Side-chain replacements in an antibody Fv designed against Sinomicrobium sigma-70 region 2

The starting design was an antibody Fv modelled against a largely helical surface of sigma-70 region 2 from Sinomicrobium. All structures and binding effects described here were predicted by computation, not measured.

Target sequence: MYNPMQRHILNRKLYQLFKAEQLEGFHDALKLLAQKIDWYVTAHSTDEEETTRIIQEIFIRLWMNRQHLEYDTFENTIHAVTYKVTLQFFENPEDALR

Starting design: VH: EVQLVQSGGDLVQPGGSLRLSCAVSGFPVSGSGMTWVRQAPGRGLEWVSLIGYGGYKAYADSVKGRFTISRDNSKNTLYLQMNSLRVEDTAVYYCARMDLDDEDDELTDYWGQGTLVTVSS VL: DIQMTQSPSALSASVGDRVTITCQASQDIIFIFNWYQQKPGKAPKLLIYDSSHLHTGVPSRFSGGGSGTDFTFTISSLQPEDIATYYCHQYWNTPWTFGQGTKVELK

Folding the sequences together gives this model.
């Protein structure tokens, strides 16, 4: 559980890494996203490989649509994608992993 | 121009109280993460407290329950109320803005000039 | 609480030498980590933020790197004005913590 200062730091830094045009920030962006959403994903699965795959899928969807991200809605967008992808894995696990 | 002007340092006896002030110009304290850092003579830097977004406050374990961080937005001033002072609280106290800049990714690096607090019999 | 272990505590070097300081965090702090310089009687000055980014106006002889728990700070060619104490700092989680400091002196 993150305090308000940590949440502020995470949101701002993650947004800036997503909007950057260079790939050297890719791994750091994934690490920060994982820190932000791990609590939700691990509430649905204790399998490390499964939780890694879910987090990676969430990251890919956000990354592929990064041109549509706006700071004012960024956190809500992350939560919405996290919810959607996590449900897809447990409603249709074979499809979500593919 | 950004300025953090500190006042309130003094010599006090153990068990006494003191309030440090940090008058800020150049940015609003209300929208900023503000921090107190101290340095005992000949020693390293020690984080003391912060006040952040939504009024979130945090303290070092060594000062918890004795020190209170606050701000007065109408005076654009940061405070540290220090109660039940101990000899080990003797230090130069700095106020600082250690927060993300609103317009870029660079961490802000604004510091006051420091003020000496001496706790001695 | 996150412990920051800085090494060495002091070093002596000649003008022009490459100087390296390390800092280890007791837990993963990603890259939410800074290097400060402090001269006697002065407030600390930010040199490097988020592990590797030079703060505005800092000379390019200063550099930093690392992620997770292991971080490095380098002065590629020591200058006389670089004589100071250097501190690492994590701001990932409260209590925020500094390393113990490294005093850099001329040989």
């Amino acid at each position: 559980m993150y305090n308000p200062m940590q949440r502020h730091i995470l949101n701002r830094k993650l947004y800036q890494l997503f909007k950057a045009e260079q790939l050297e920030g890719f791994h750091d962006a994934l690490k920060l996203l994982a820190q932000k959403i791990d609590w939700y994903v691990t509430a649905h699965s204790t399998d490390e490989e499964e939780t890694t795959r879910i987090i990676q899928e969430i990251f890919i969807r956000l990354w592929m649509n990064r041109q549509h991200l706006e700071y004012d809605t960024f956190e809500n967008t992350i939560h919405a994608v996290t919810y959607k992808v996590t449900l897809q894995f447990f409603e249709n696990p074979e499809d979500a992993l593919r | 121009e950004v300025q953090l002007v500190q006042s309130g340092g003094d010599l006090v006896q153990p068990g006494g109280s003191l309030r440090l002030s940090c008058a800020v110009s150049g940015f609003p304290v209300s929208g900023s993460g503000m921090t107190w850092v101290r340095q005992a003579p000949g020693r390293g830097l020690e984080w003391v407290s912060l006040i952040g977004y939504g009024g979130y406050k945090a303290y070092a374990d060594s000062v918890k329950g004795r020190f209170t961080i606050s701000r007065d937005n109408s005076k654009n001033t940061l405070y540290l109320q220090m109660n039940s002072l101990r000899v080990e609280d003797t230090a130069v106290y700095y106020c600082a803005r250690m927060d993300l800049d609103d317009e870029d990714d660079e961490l802000t690096d604004y510091w006051g000039q420091g003020t000496l607090v001496t706790v001695s019999s | 609480d996150i412990q920051m272990t800085q090494s060495p505590s002091a070093l002596s070097a000649s003008v022009g030498d490459r100087v390296t300081i390390t800092c280890q965090a007791s837990q993963d702090i990603i890259f939410i980590f800074n290097w400060y310089q402090q001269k006697p009687g002065k407030a600390p000055k930010l040199l490097i933020y988020d592990s590797s980014h030079l703060h505005t106006g800092v000379p390019s002889r200063f550099s930093g790197g690392g992620s997770g728990t292991d971080f490095t700070f380098t002065i590629s060619s020591l200058q006389p004005e670089d004589i100071a104490t250097y501190y690492c700092h994590q701001y990932w989680n409260t209590p925020w913590t500094f390393g113990q400091g490294t005093k850099v002196e001329l040989k």

Numbering runs sequentially along each chain, not by an antibody scheme. Binder residues are marked VH or VL, and all others belong to the target.

The VH loops lay along the target from Asn3 to Gln16, with hydrogen bonds to Asn3, His8 and Arg12. CDR-L3 covered target Met5, Gln6, Ile9 and Leu10, while CDR-L1 reached the helical stretch from Asp28 to Gln35. Target Lys13 formed a salt bridge with VL Asp50 and a hydrogen bond with VL Tyr91. Each mutant was compared with its parent sequence, the best design up to that point.

The first mutant combined VL F31I, I32M and D50E. VL Phe31 had packed against target Leu17, Asp28 and Leu32, VL Ile32 against Ile9 and Lys13, and VL Asp50 had paired with Lys13. This mutant was predicted to be a far worse binder than the parent sequence. It gave no reliable pose, so contacts could not explain the loss.

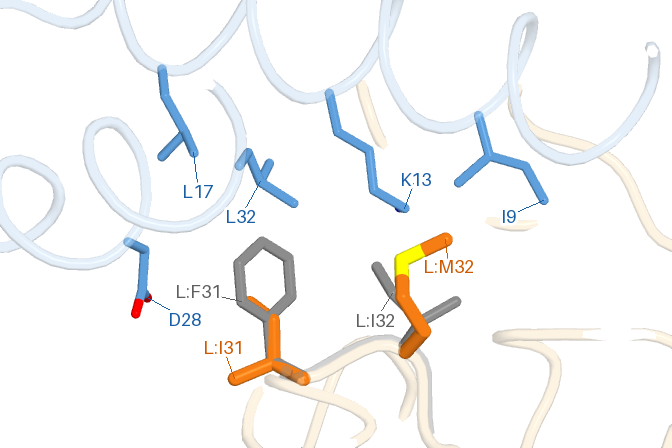
VL F31I and I32M overlaid on the parent pose near target Ile9, Lys13 and Leu32, with old side chains gray, new ones orange and target residues blue. These views use one predicted model apiece and draw its polar contacts as dashes; the description keeps to bonds found in a majority of the models.

VH D104E was combined with VL F31Y and D50Q. VH Asp104 had only grazed target Arg12, whereas VL Phe31 covered Leu17, Asp28 and Leu32 and VL Asp50 held Lys13. Modelled binding moved sharply downward, and the complex could not be placed with confidence. Glutamine cannot form a salt bridge, a plausible cause that this combination did not isolate.

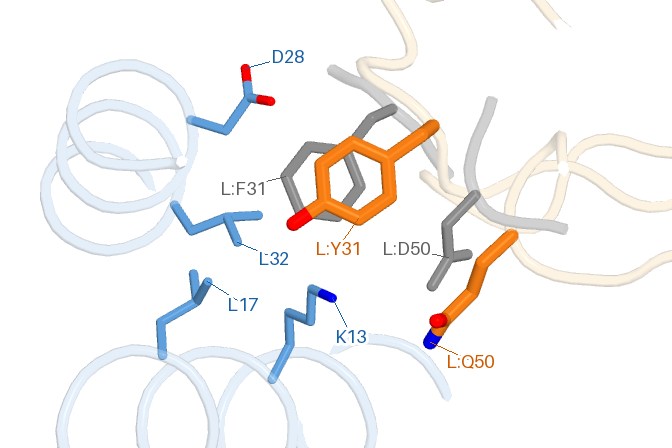
VL F31Y and D50Q with target Lys13, Leu17, Asp28 and Leu32.

The next mutant carried VH L100I and D101V with VL F31V. VH Leu100 had rested on target Arg12, VH Asp101 had made a backbone hydrogen bond to it, and VL Phe31 had covered the patch around Leu32. When these replacements were introduced, predicted binding was greatly weakened. No dependable structure emerged, although losing the aromatic ring may have cost packing.

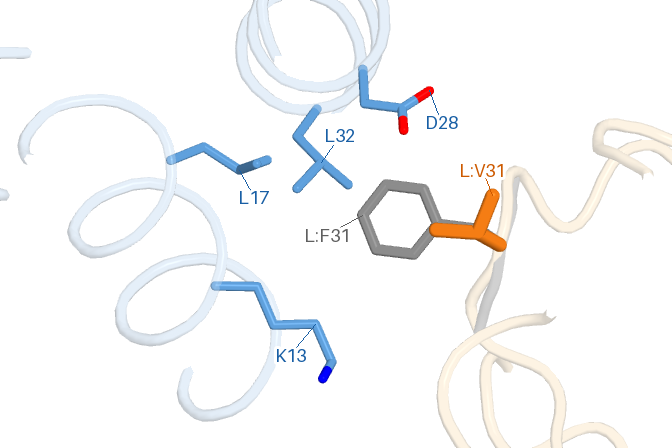
VL F31V overlaid on the parent pose near target Lys13, Leu17, Asp28 and Leu32.

VL Y91K replaced a tyrosine that lay against target Ile9 and Lys13 and hydrogen-bonded to the latter. Carrying it, the Fv was expected to attach far less firmly. The pose was unresolved, but the replacement probably both removed ring packing and brought a positive charge close to target Lys13.

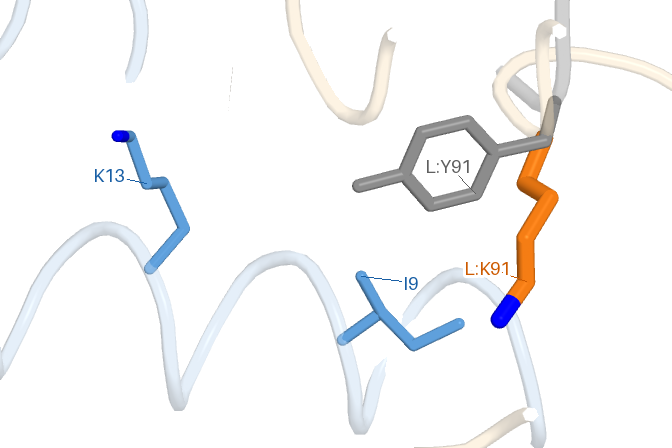
VL Y91K with target Ile9 and Lys13.

VH L100I was then made alone, changing the leucine against target Arg12. The mutant was predicted to be about as good a binder as the parent sequence and was not retained. Isoleucine contacted target Ile9, Arg12 and Lys13, so either aliphatic shape appeared to fit. This pointed to VH D101V or VL F31V as the likelier source of the earlier loss.

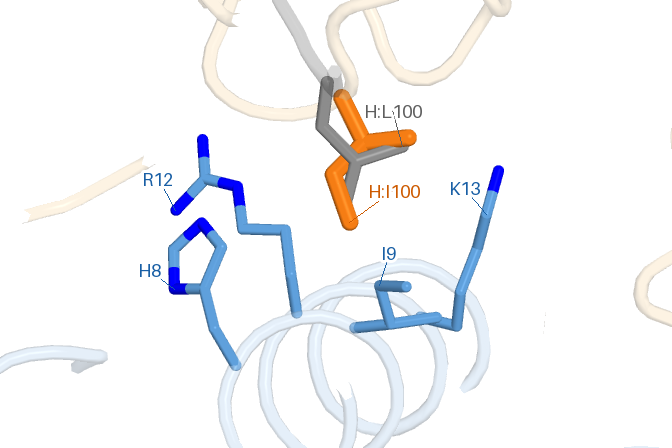
VH L100I with target His8, Ile9, Arg12 and Lys13.

VL D50E alone lengthened the acidic partner of target Lys13 by one methylene group. In the model, binding fell steeply, and no credible pose remained. Because the charge was conserved, the salt bridge seemed to depend on the shorter reach of aspartate. This replacement could by itself have accounted for the first mutant's result.

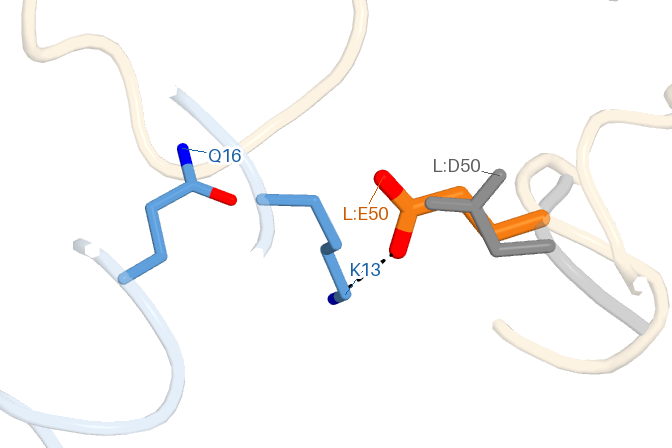
VL D50E with target Lys13 and Gln16.

VH G54D, D102W and E103D were made together. Of the original residues, only VH Asp102 had a steady contact, a backbone hydrogen bond to target Arg12. With their introduction, predicted binding improved, and the mutant became the parent sequence. VH Trp102 packed against target Tyr71, VH Asp54 brushed Pro4, and VH Asp103 made no steady contact. VH Leu50 also gained packing with target Met5, and VL Ile30 with target Asp28. The added packing may have helped, but no single replacement could be credited.

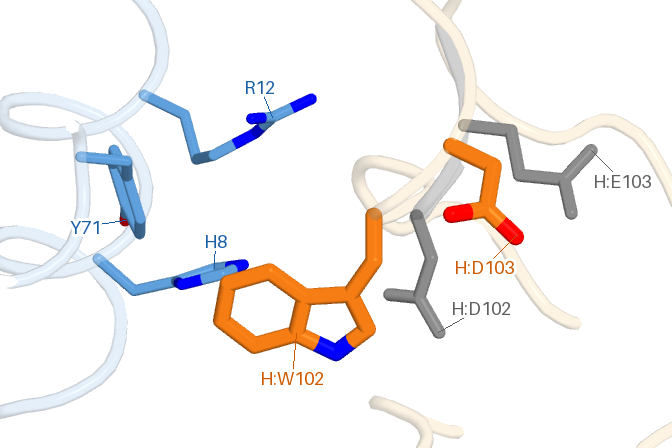
VH D102W and E103D with target His8, Arg12 and Tyr71.

VH D105H was tested with VL D28Y and I30H. In the new parent, VH Asp105 lightly touched target Gln16, VL Asp28 formed a salt bridge with Lys31, and VL Ile30 sat against target Asp28, Lys31 and Leu32. The Fv was expected to attach much less firmly with these replacements. Without a trustworthy pose, loss of the charge pair and neighbouring aliphatic packing remained only a possible explanation.

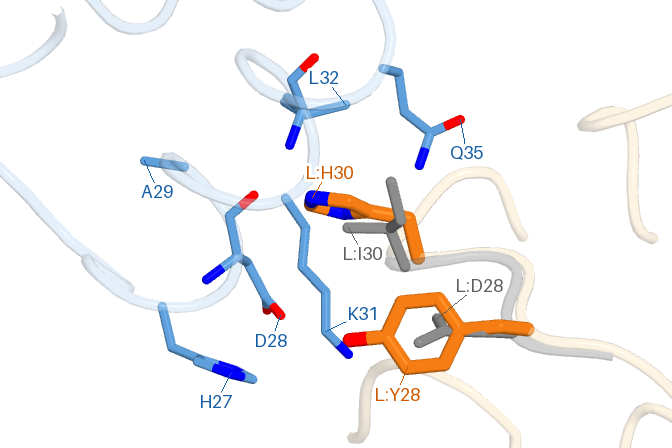
VL I30H and D28Y overlaid on the parent pose near target Asp28, Lys31, Leu32 and Gln35.

VL D28W exchanged the aspartate paired with target Lys31 for a large neutral ring. This mutant was computed to be a worse binder than its parent. The tryptophan only skimmed target Gln35, VL Ile30 shifted from target Asp28 and Lys31 to Gln35, and VL Thr94 lost a hydrogen bond to Asn3. New packing by VL Phe31 and VL Ile32 apparently did not make up for the salt bridge.

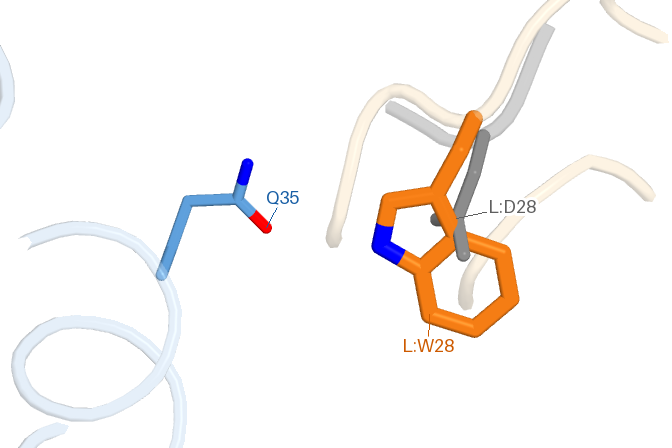
VL D28W near target Gln35, with the parent overlaid on the mutant pose.

VH G33H and W102P were combined with VL T94E. VH Gly33 had lacked a steady contact, VH Trp102 had lain against target Tyr71, and VL Thr94 had hydrogen-bonded to Asn3. Modelled binding moved upward, and all three replacements were carried forward. VH His33 packed against target Met5 and His8, VH Pro102 still met Tyr71, and VL Glu94 made only glancing contact with Asn3 and Met5. VL Asn93 switched its hydrogen bond from target Asn3 to Gln6. Filling the space beside Met5 and His8 was a plausible benefit, though not one separated here.

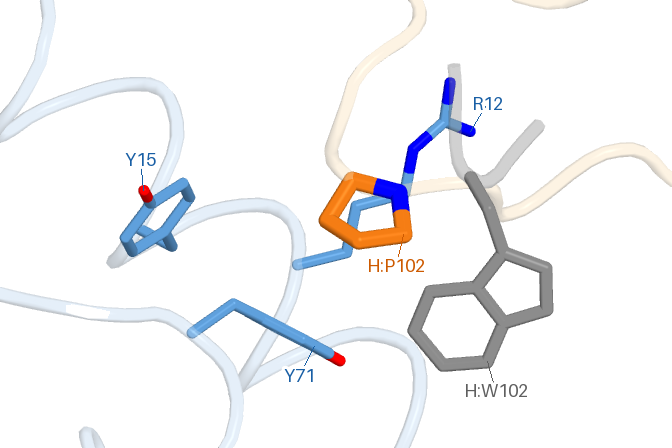
VH W102P near target Arg12, Tyr15 and Tyr71, with the parent overlaid on the mutant pose.

VH G52T added a side chain where glycine had scarcely reached target Met5. When it was introduced, predicted binding improved, and this mutant became the parent sequence. The threonine packed against both Met5 and His8 of the target, while VH Leu100 gained contact with Met5 and VL Trp92 with Ile9. The small branched side chain probably filled a gap at the interface.

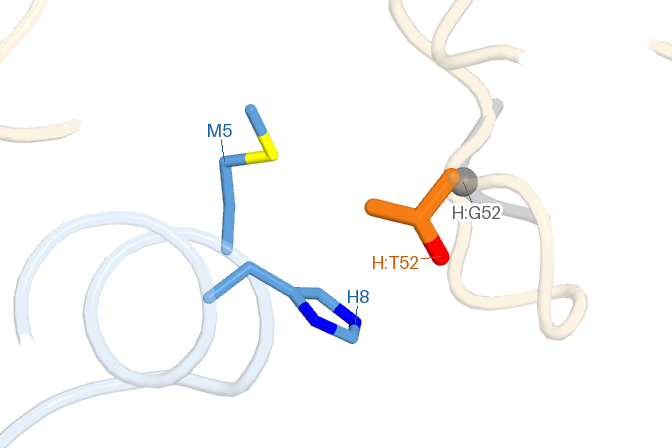
VH G52T with target Met5 and His8.

VH D101G removed a side chain that by then lay against target Arg12, formed a salt bridge with it and hydrogen-bonded to Gln16. Carrying glycine, the Fv was expected to attach about as firmly as before, and the parent was kept. VH Gly101 made a backbone hydrogen bond to target Arg12. The aspartate's polar contacts may have been worth little more than the cost of removing it from water.

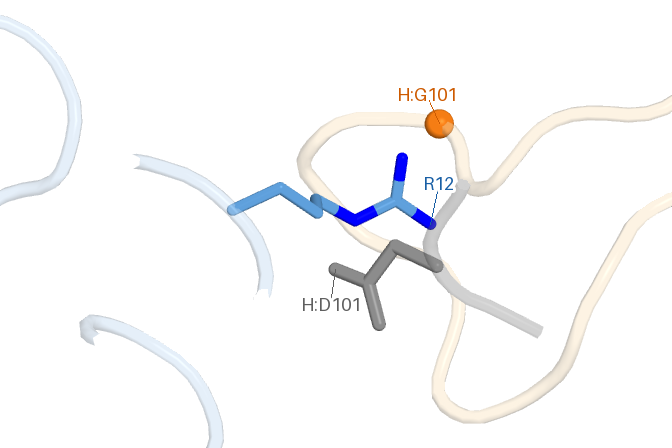
VH D101G near target Arg12, with the parent overlaid on the mutant pose.

Another mutant joined VH T52S to VL I32F and D50N. VH Thr52 had contacted target Met5 and His8, VL Ile32 had contacted Ile9, and VL Asp50 had paired with Lys13. It was predicted to be a much worse binder than the parent sequence and had no well-defined pose. Loss of the aspartate was a likely contributor, given the earlier sensitivity of that position.

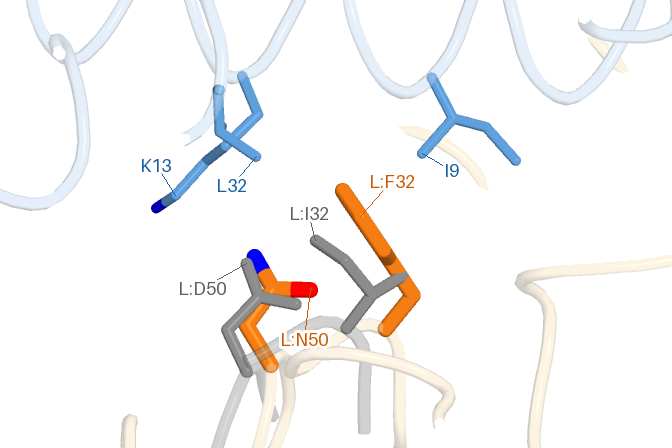
VL I32F and D50N with target Ile9, Lys13 and Leu32.

VH H33A removed the ring lying against target Met5 and His8. Relative to the parent, modelled binding declined. Alanine reached only Met5, while VH Asp54 lost a hydrogen bond to target His8 and VH Tyr56 lost contact with Met5. The histidine therefore seemed both to pack directly and to support the contacts of CDR-H2.

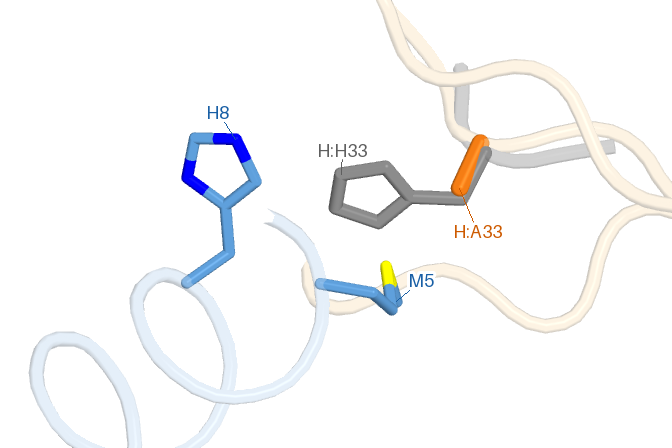
VH H33A with target Met5 and His8.

VL D28A, F31L and D50G were introduced together. The two aspartates had paired with target Lys31 and Lys13, respectively, and the phenylalanine had rested on target Asp28 and Leu32. Predicted binding was severely weakened. No pose could be assigned with confidence, but removing the partners of both lysines probably contributed.

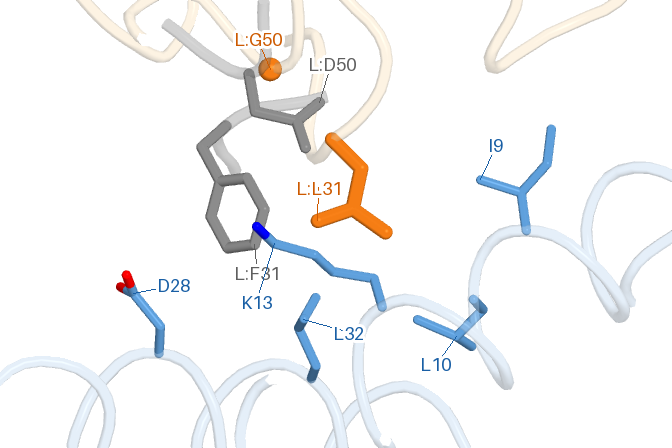
VL F31L and D50G with target Ile9, Leu10, Lys13, Asp28 and Leu32.

VH Y53H was combined with VL I30Y and E94Y. VH Tyr53 had packed against target His8 and VL Ile30 against target Asp28, Lys31 and Leu32, while VL Glu94 had grazed Asn3 and Met5. This Fv was expected to attach far less firmly. VL Tyr30 contacted target Lys31 and Leu32 and hydrogen-bonded to Gln35, and VL Tyr94 packed against Asn3 and Met5. However, VH His53 hardly reached target His8, VH Thr52 lost both Met5 and His8, and VH Tyr56 lost Met5. The loosening of CDR-H2 apparently outweighed the new VL contacts.

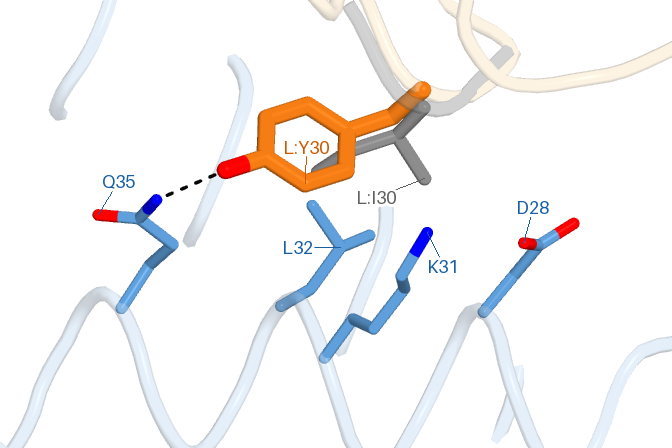
VL I30Y with target Asp28, Lys31, Leu32 and Gln35.

VH Y56H put a smaller, more polar ring where tyrosine covered target Pro4 and Met5. The mutant was computed to be a worse binder than the parent sequence. Histidine kept only the Pro4 contact, and VL Trp92 lost its packing with target Ile9. New hydrogen bonds elsewhere, to target Asn3, Arg12 and Gln16, seemed not to offset the lost nonpolar contact.

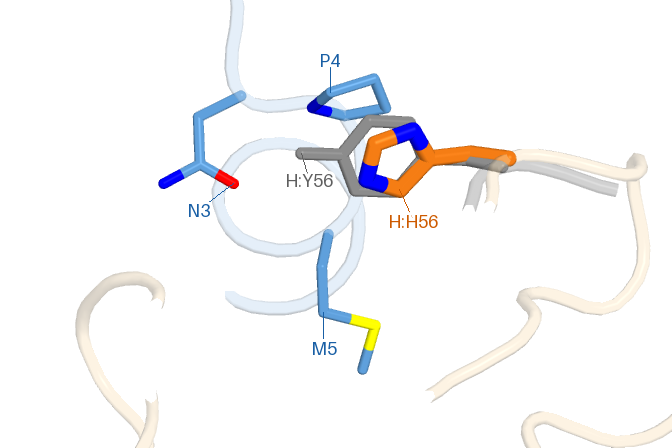
VH Y56H with target Asn3, Pro4 and Met5.

VH D101E was tested with VL F31Y and Y91R. VH Asp101 had engaged target Arg12 and Gln16, VL Phe31 had covered target Asp28 and Leu32, and VL Tyr91 had packed against Ile9 and hydrogen-bonded to Lys13. Modelled binding moved downward. VH Glu101 made no steady contact, VL Tyr31 preserved the phenylalanine's packing, and VL Arg91 only brushed target Ile9. Since glycine had been tolerated at VH 101 and lysine had not at VL 91, the arginine was the likeliest cause.

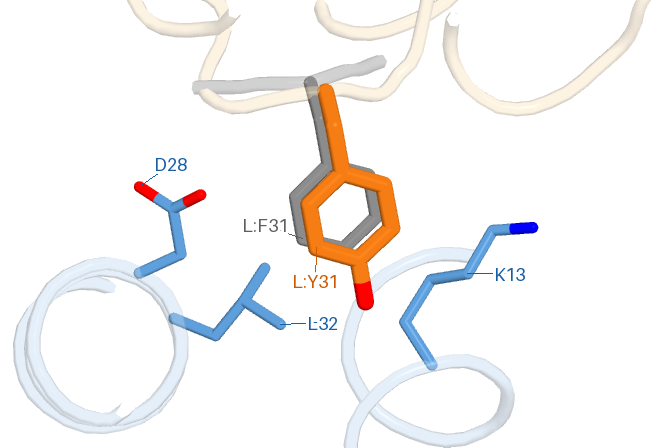
VL F31Y with target Lys13, Asp28 and Leu32.

The best design overall was the mutant obtained with VH G52T. It differed from the start by VH G33H, G52T, G54D, D102P and E103D and by VL T94E. It was predicted to bind far better than the starting design, and its interface was modelled with moderate confidence.

Final design: VH: EVQLVQSGGDLVQPGGSLRLSCAVSGFPVSGSHMTWVRQAPGRGLEWVSLITYDGYKAYADSVKGRFTISRDNSKNTLYLQMNSLRVEDTAVYYCARMDLDPDDDELTDYWGQGTLVTVSS VL: DIQMTQSPSALSASVGDRVTITCQASQDIIFIFNWYQQKPGKAPKLLIYDSSHLHTGVPSRFSGGGSGTDFTFTISSLQPEDIATYYCHQYWNEPWTFGQGTKVELK

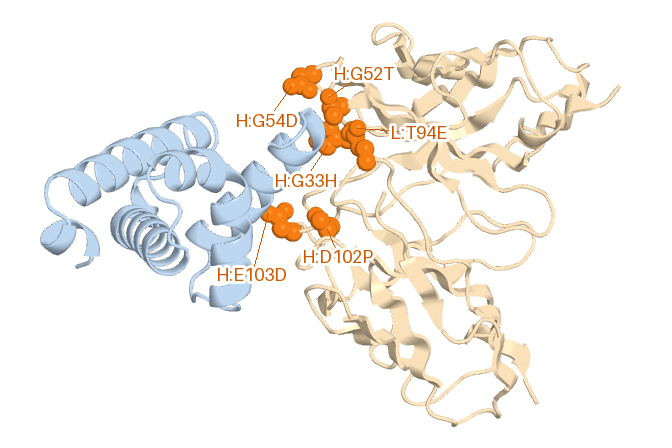
The final complex, with the target pale blue, the binder pale orange and side chains that differ from the start as orange spheres.

The predictions favored close packing around target Met5 and His8, provided by a histidine at VH 33, a threonine at VH 52 and tyrosines at VH 53 and 56, with VH Asp54 hydrogen-bonding to His8. Single replacements supported the choices at VH 33, 52 and 56, where smaller residues fared worse. They also favored aspartate at VL 50 opposite target Lys13, aspartate at VL 28 opposite Lys31, and tyrosine at VL 91 against Ile9 and Lys13. Hydrophobic VL Ile30, Phe31 and Ile32 covered target Leu32 and Ile9, although none was varied alone, and VL Trp92 and Trp96 supplied packing that went untested.

CDR-H3 appeared more permissive, accepting isoleucine at VH 100 and glycine at VH 101. The predictions argued against lengthening or neutralizing VL Asp50, replacing VL Asp28 with a bulky aromatic residue, placing a positive charge at VL 91, and trading the packing around target Met5 and His8 for contacts elsewhere.